Engineer: How does a small protein grip a site made of exposed strand backbone, charged side chains and loops? Polar groups that give up water need new partners. The target is a cupin domain-containing protein from Actinomycetota.

Target sequence: MTAVVRGRLRNPADAPVRGERVDQVLRVGDLLVEQILSAAPDHPVEFVQDHDEWVVVLGGAAVLDVDGERLELGPGDWVLLPSGAPHRLLDNDPGTSWLAVHLPRSSRGRAEPASSPTTSGRAKPA

Starting minibinder: MKNALIIEVDLEKGIIYLNFIKDGEILKLVLYLSQQLTPEDVVEAVKEYAPEVDPDELKEKLEKIMDKDEVIEIPLPEN

Folding the sequences together gives this model.
């Protein structure tokens, strides 16, 4: 019998008073999933990384500047932060919760949204 | 993996990483130097997640390293 890998994300009430709390949720090979709980920043924070990061707001709200484009994010909103693209956390609600997926630097290349209209193989009405 | 607090100061990125390793799990707290951090601010952050760390000893270590690219490891008690 194959064991199911499962768990529970941290309660947003565990957010730090300052900075960001980062909990490792799952690692599968080179793919890393983390939960981030962010305090409201006093000043915008700028960072850049050498890998792609897909990040979604699970609760709260945030304002990002990604390579000059201002994005207002609420629960369910996601963004791909490309390798080498500077981004700034301009503001966020105290305790904003994020799920971050760090993508390996493999030869698979750039990720694309999976939003293309396609026929589902399941539960599609005739 | 042994229980420990690993503190990393990265002046290029303007970040202090606090890595709390307990019972095989890692919790990372990211603090930004641009937020006017003092050694006392870092001690307060550590106190929340590792209250077993002596705050005066930690403050002394931080005063020596927060202006340098350094990594220190503080052992934590095992369960």
């Amino acid at each position: 019998m194959t064991a199911v890998v499962r768990g529970r994300l941290r309660n947003p009430a565990d957010a730090p008073v300052r900075g960001e709390r980062v909990d490792q949720v799952l690692r599968v090979g080179d793919l890393l999933v983390e939960q981030i709980l962010s305090a409201a920043p006093d000043h915008p924070v700028e960072f850049v990384q050498d890998h792609d990061e897909w990040v979604v707001v699970l609760g709260g709200a945030a304002v990002l500047d990604v390579d000059g484009e201002r994005l207002e994010l609420g629960p369910g909103d996601w963004v791909l932060l490309p390798s080498g693209a500077p981004h700034r956390l301009l503001d966020n609600d105290p305790g904003t919760s994020w799920l971050a997926v760090h993508l390996p630097r493999s030869s698979r290349g750039r990720a694309e949204p999976a939003s293309s209209p396609t026929t589902s193989g399941r539960a599609k009405p005739a | 993996m042994k229980n420990a607090l690993i503190i990393e100061v990265d002046l290029e990125k303007g970040i202090i990483y606090l890595n709390f390793i307990k019972d095989g799990e890692i919790l990372k707290l990211v603090l930004y130097l641009s937020q006017q951090l003092t050694p006392e601010d870092v001690v307060e952050a550590v106190k929340e997640y590792a209250p077993e760390v002596d705050p005066d000893e930690l403050k002394e270590k931080l005063e020596k390293i927060m202006d340098k690219d350094e990594v220190i490891e503080i052992p934590l008690p095992e369960n």

Analyst: Structures and binding changes here are all computed, with each outcome reflecting how a prediction model rates the variant's interface. The binder's third strand starts out paired with the target's, Lys28 and Val30 making backbone hydrogen bonds to target Val22 and Glu20. Each variant mutates the binder and is compared with the baseline, the best design so far.

Engineer: On that strand, Leu31 rests against target Arg18. What does leucine 31 to lysine do?

Analyst: Predicted affinity decreases sharply, and no reliable binding arrangement emerges. A positive charge beside the arginine is a plausible cause.

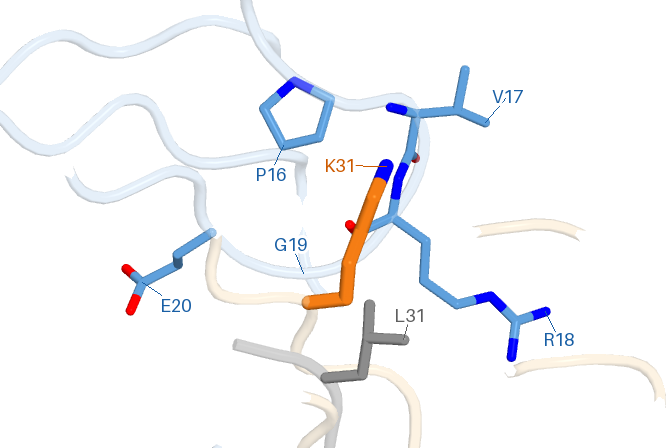
Leucine 31 to lysine overlaid near target Arg18, with the old side chain gray, the new orange and target residues blue. Each close-up shows one of several predicted models, with close polar atoms joined by dashes; a bond that most other predictions lack is treated as absent in the text.

Engineer: What about isoleucine 26 to alanine, leucine 31 to phenylalanine and tyrosine 49 to phenylalanine? Ile26 has no lasting contact, while helix residue Tyr49 grazes target Asp14, Pro16 and Arg21.

Analyst: That variant is a poorer predicted binder. Phe31 still meets target Arg18, but the binder shifts, Phe49 only brushes Arg21, and Leu29 leaves target Pro16. No single mutation can be blamed.

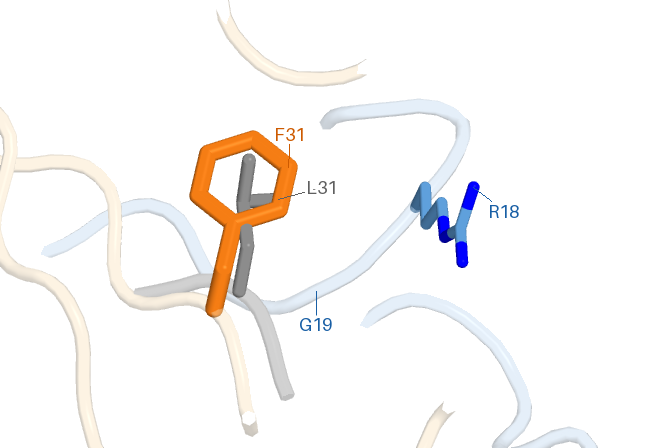
Leucine 31 to phenylalanine beside target Arg18 and Gly19.

Engineer: Take lysine 28 to leucine, leucine 29 to valine and glutamate 48 to aspartate. Lys28 lies against target Val22, Leu29 against Pro16 and Arg21, and Glu48, in the helix, has no steady partner.

Analyst: Predicted affinity increases greatly, making this the baseline. Leu28 keeps the backbone bond and packing with target Val22, Val29 makes lighter contacts, and Asp48 grazes target Val17. Val30 now also leans on target Glu20. Leucine may suit its nonpolar neighbor, and valine favors strands, but their contributions cannot be separated.

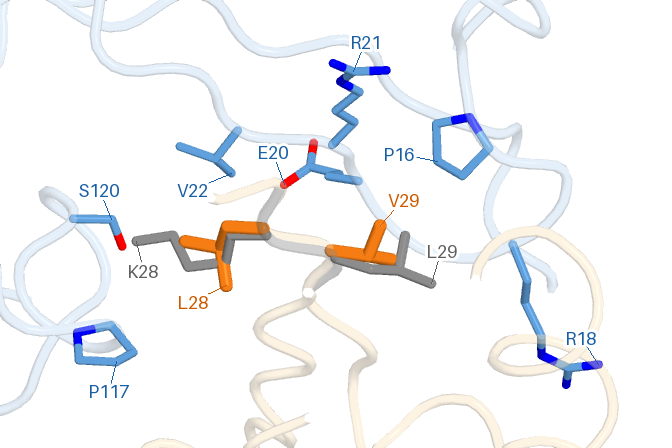
Lysine 28 to leucine and leucine 29 to valine near target Pro16, Arg21 and Val22.

Engineer: Ile15, on the second strand, just reaches target Arg122. How does isoleucine 15 to arginine fare?

Analyst: It is computed to be unfavorable. Arg15 hydrogen-bonds to the backbone of target Glu46 and Gly121 and contacts Phe47, but the binder moves and Gln35 loses its bond to target Arg18. The new contacts apparently fail to repay that disturbance.

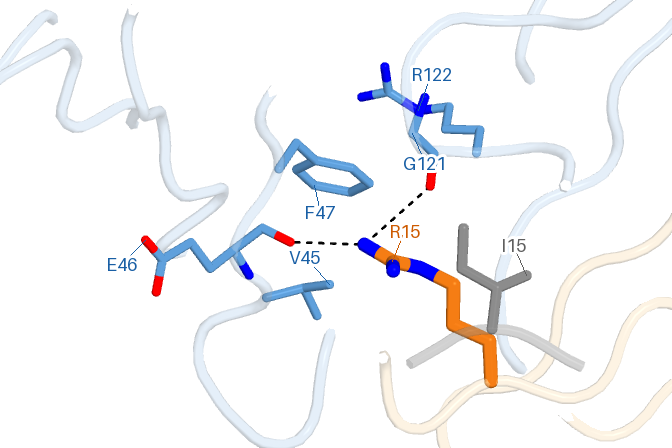
Isoleucine 15 to arginine among target Glu46, Phe47, Gly121 and Arg122.

Engineer: Consider leucine 27 to glycine, serine 34 to asparagine and glutamine 36 to tyrosine. Leu27 sits against target Arg21. In the following loop, Ser34 skims target His43, Pro44 and Val45, and Gln36 leans on His43.

Analyst: Predicted affinity decreases. Tyr36 keeps the histidine contact, Asn34 only brushes that histidine, and Gly27 scarcely reaches target Arg21. Glycine might loosen the strand, though this variant cannot single it out.

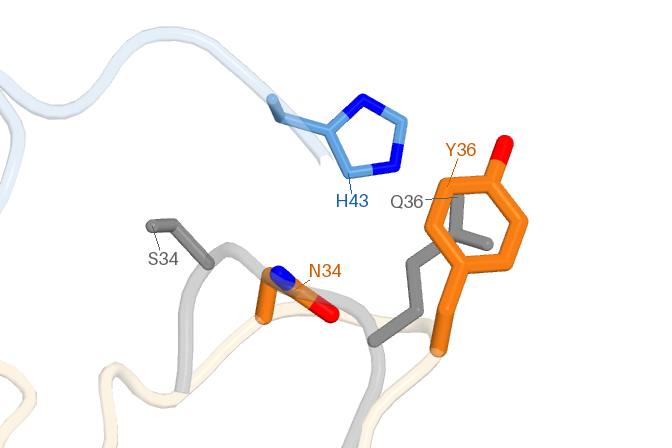
Serine 34 to asparagine and glutamine 36 to tyrosine near target His43.

Engineer: And tyrosine 49 to glutamate? The ring now lightly touches target Asp14, Ala15 and Pro16.

Analyst: The result is a poorer predicted binder. Glu49 finds no lasting partner, and Gln35 loses contacts with target Arg18 and His43. Even a light ring contact may help seat the binder, and an acid may be unwelcome near target Asp14.

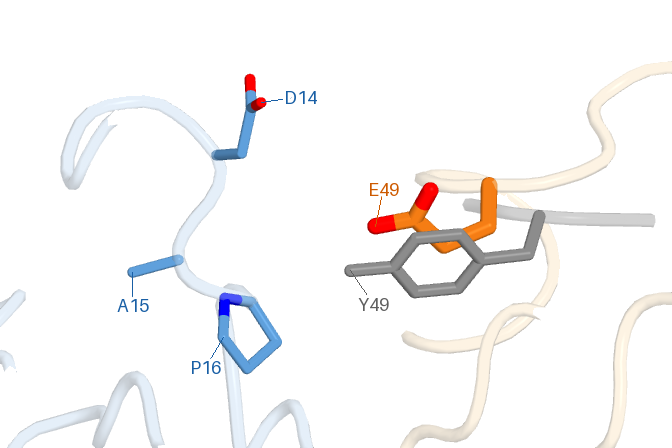
Tyrosine 49 to glutamate by target Asp14, Ala15 and Pro16.

Engineer: Strand residue Tyr32 hydrogen-bonds to target Glu20 and Arg122 and nestles against Val45 and Phe47. What happens with tyrosine 32 to phenylalanine?

Analyst: Predicted affinity decreases. The ring still packs there, but the hydrogen bonds vanish and Gln35 loses its bond to target Asp42. Since only the hydroxyl is removed, it probably helps anchor this region.

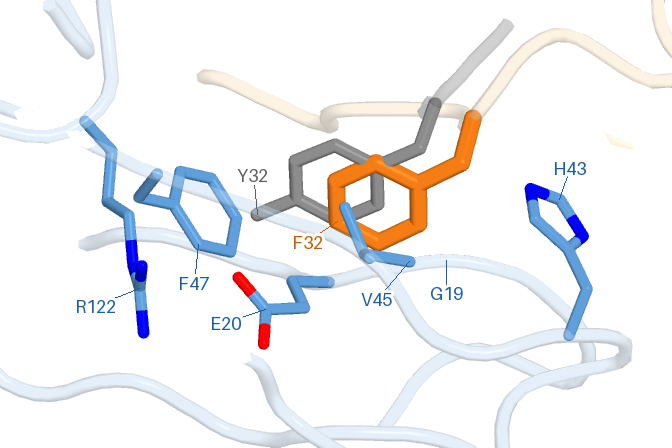
Tyrosine 32 to phenylalanine amid target Glu20, Val45, Phe47 and Arg122.

Engineer: Suppose we combine asparagine 19 to leucine, valine 29 to glutamine and glutamine 35 to arginine. Asn19, on the second strand, contacts target Pro117, and Val29 grazes the stretch from Pro16 to Arg21. Loop residue Gln35 hydrogen-bonds to target Arg18 and the backbone of Asp42 and His43.

Analyst: Together they are computed to be strongly unfavorable. The binder shifts, Gln29 touches only lightly, and Leu19 and Arg35 have no steady contacts. Losing the Gln35 bonds is a likely contributor, though it is not isolated.

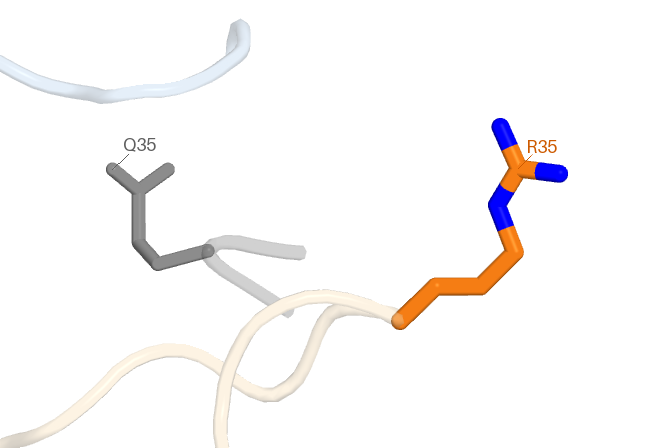
Glutamine 35 to arginine, with no target residue near enough to draw.

Engineer: Also on the second strand, Tyr17 bonds to the backbone of target Arg122 and lies against Ala123. What about tyrosine 17 to leucine?

Analyst: This is a much poorer predicted binder. Leu17 loses hold of the target, the binder slides, and Gln35 gives up bonds to target Arg18 and Asp42. Tyrosine's reach and hydroxyl likely help engage the target's tail.

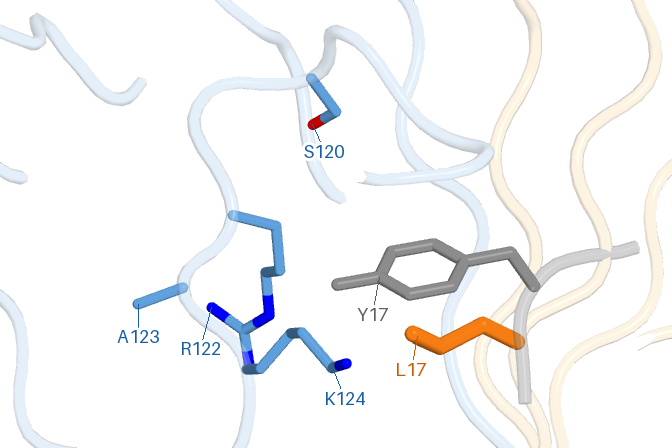
Tyrosine 17 to leucine near target Arg122 and Ala123.

Engineer: Leu31 still meets target Arg18. How does leucine 31 to lysine behave on the current baseline?

Analyst: Predicted affinity decreases. The binder docks differently, with Lys31 pairing its backbone with target Val48 and Asp50. That again suggests lysine is ill suited beside Arg18.

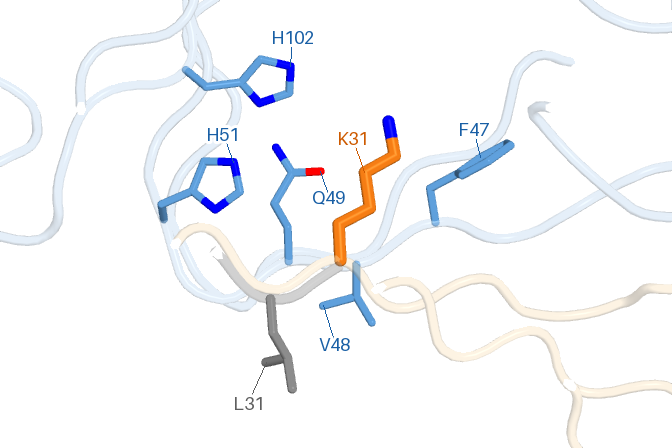
Leucine 31 to lysine near target Phe47, Val48 and Gln49.

Engineer: Val30 both bonds to and rests against target Glu20. What follows from valine 30 to phenylalanine?

Analyst: A large decrease in predicted affinity. The binder adopts another placement, with Phe30 against target Val48. The ring may be too bulky for the original strand pairing.

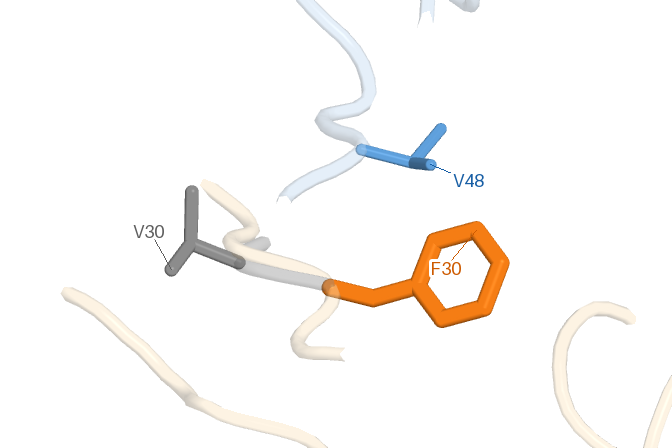
Valine 30 to phenylalanine beside target Val48.

Engineer: And leucine 28 to tyrosine, where the leucine pairs with and contacts target Val22?

Analyst: That is computed to be very unfavorable. Tyr28 keeps those interactions and adds a hydrogen bond to target Glu34, but the binder shifts, and Leu27 and Val30 lose their packing with target Arg21 and Glu20. Accommodating the ring seemingly pulls its neighbors out of place.

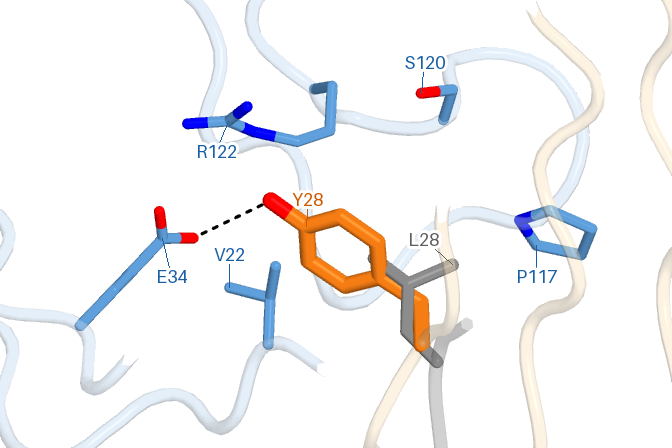
Leucine 28 to tyrosine near target Val22 and Glu34.

Engineer: What of leucine 31 to lysine with glutamine 35 to asparagine and tyrosine 49 to leucine? The originals touch target Arg18, the Pro41 to His43 loop and the Asp14 to Pro16 stretch, respectively.

Analyst: The variant is a far poorer predicted binder. It docks elsewhere, with Lys31 bonded to target Val48 and Asp50, Asn35 bonded to target Asp30, and Leu49 unengaged. Lys31 alone produces a similar relocation, so it may be the driver.

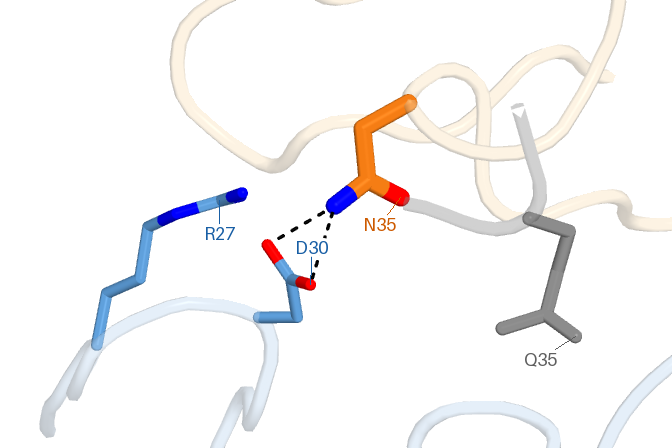
Glutamine 35 to asparagine near target Arg27 and Asp30.

Engineer: Gln36 leans on target His43. What does glutamine 36 to tyrosine do alone?

Analyst: Predicted affinity increases, and the mutation joins the baseline. Tyr36 meets the same histidine, while Gln35 loses its bond to target Arg18, so the contacts do not explain the gain. A ring may simply fit histidine better. This also suggests that Gly27, Asn34 or both hurt the earlier combination.

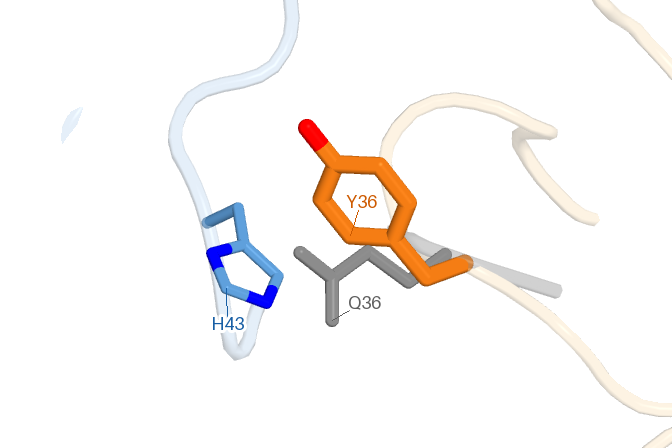
Glutamine 36 to tyrosine against target His43.

Engineer: Leu27 lies along target Arg21. How about leucine 27 to aspartate?

Analyst: It is computed to be favorable and is carried forward. Asp27 keeps that packing and forms salt bridges with target Arg10 and Arg21. Their attraction apparently outweighs repulsion from nearby target Asp23.

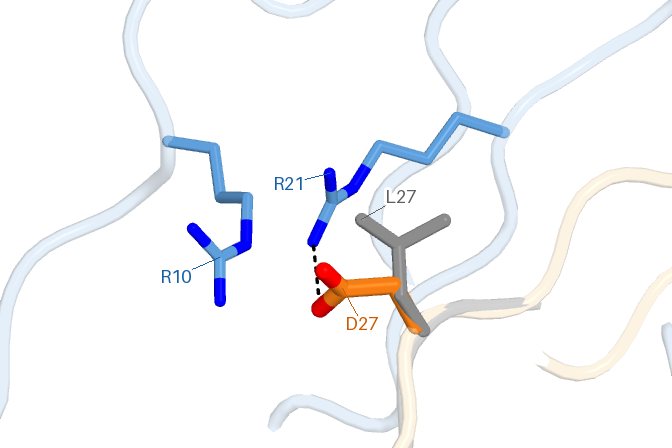
Leucine 27 to aspartate with target Arg10 and Arg21.

Engineer: In this baseline, Tyr49 bonds to the backbone of target Asp14 and rests on Pro16 and Arg21. What does tyrosine 49 to arginine give?

Analyst: A much poorer predicted binder. Arg49 retains the Asp14 and Pro16 contacts but brings positive charge close to target Arg21. The binder shifts and Asp27 loses its bridge to target Arg10. With glutamate also disfavored, a neutral ring seems to suit this spot better than either charge.

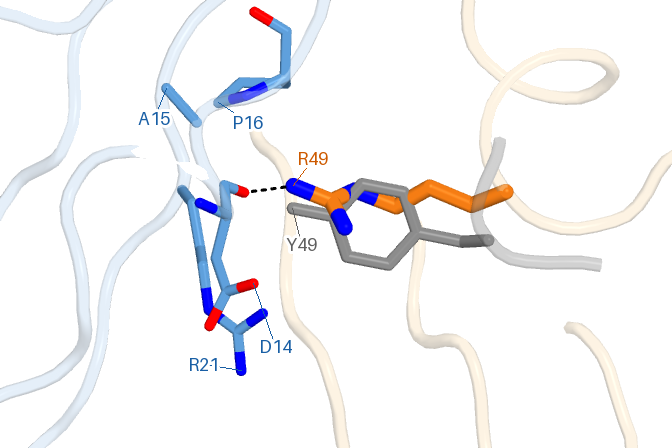
Tyrosine 49 to arginine near target Asp14, Pro16 and Arg21.

Engineer: Take lysine 13 to arginine, aspartate 27 to tyrosine and leucine 31 to tyrosine. Loop residue Lys13 contacts target Lys124, Asp27 bridges to Arg10 and Arg21, and Leu31 meets Arg18.

Analyst: Predicted affinity decreases steeply, leaving no dependable placement to inspect. Removing the aspartate's charge could contribute, as could bulk at position 31.

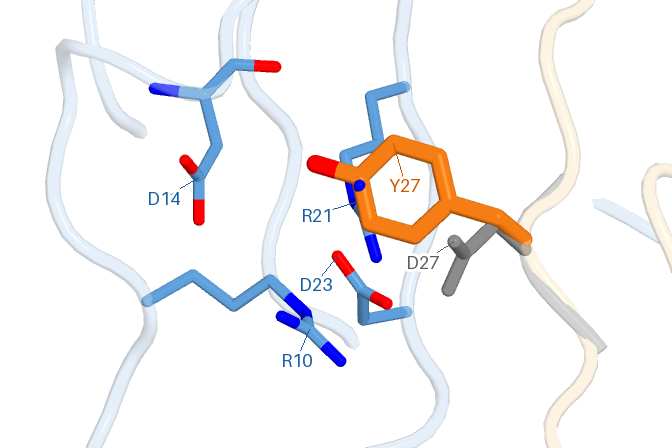
Aspartate 27 to tyrosine overlaid near target Arg10, Arg21 and Asp23.

Engineer: What if lysine 13 to arginine comes with valine 30 to alanine and glutamine 35 to arginine? The originals engage target Lys124, Glu20 and the Pro41 to His43 loop, respectively.

Analyst: This set is computed to be highly unfavorable, and the model cannot place the binder with confidence. Alanine offers less packing and arginine may not reproduce glutamine's bonds, but neither explanation is isolated.

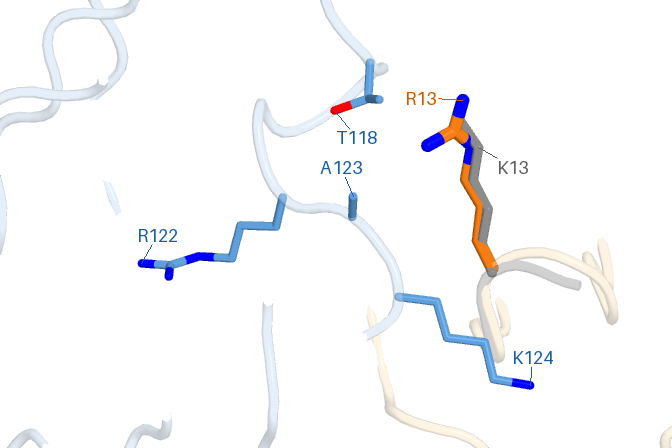
Lysine 13 to arginine overlaid near target Arg122 and Lys124.

Engineer: Consider leucine 11 to proline, glutamine 35 to methionine and glutamate 44 to tyrosine. Leu11 has no steady contact in its loop, Gln35 bonds to the backbone of target Asp42 and His43, and helix residue Glu44 forms a salt bridge with target Arg18.

Analyst: Predicted affinity decreases greatly. The binder settles elsewhere, with Met35 against target Asp30 and His51, and Pro11 and Tyr44 unengaged. Losing the amide and the acid together plausibly releases the original site, though proline could also distort its loop.

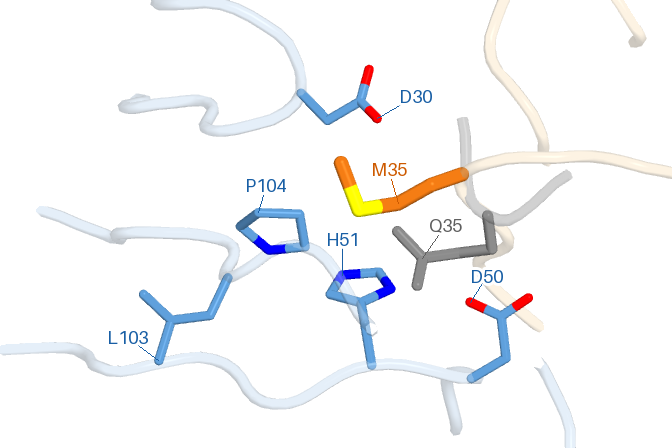
Glutamine 35 to methionine near target Asp30, Asp50 and His51.

Engineer: Which design comes out best overall?

Analyst: The one carrying Asp27, Leu28, Val29, Tyr36 and Asp48. It is a far better predicted binder than the start, with a confidently modelled interface.

Final sequence: MKNALIIEVDLEKGIIYLNFIKDGEIDLVVLYLSQYLTPEDVVEAVKDYAPEVDPDELKEKLEKIMDKDEVIEIPLPEN

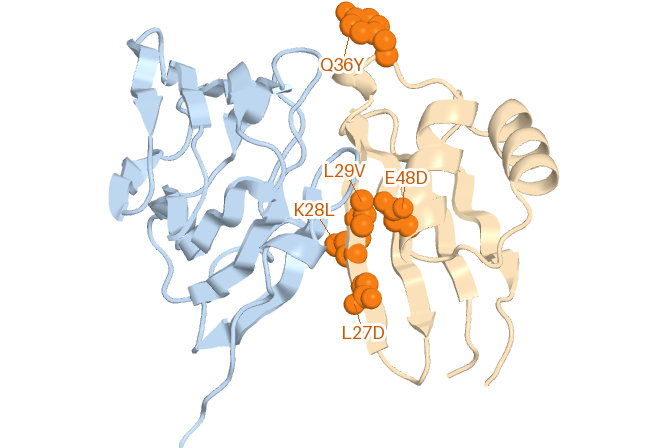
The final complex, with the target pale blue, the binder pale orange and mutated side chains as orange spheres.

Engineer: So what does this target want from a binder?

Analyst: The predictions favor a strand paired with target Glu20 and Val22, using moderately sized aliphatic side chains at binder positions 28 through 31. They favor acids facing the target's arginines: Asp27 for Arg10 and Arg21, with Asp41 and Glu44 retained beside Arg18, although those last two are not tested alone.

Tyrosines are preferred at binder position 17 against the target's tail, at 32 for bonding to Glu20, at 36 against His43, and at 49 beside Pro16 and Arg21. Binder Gln35 appears worth keeping for its bonds to the target's loop backbone, though it only ever changes alongside other residues.

The predictions disfavor positive charge at binder positions 31 and 49, an acid at 49, aromatic bulk at 28 and 30, and new contacts gained by displacing the paired strand.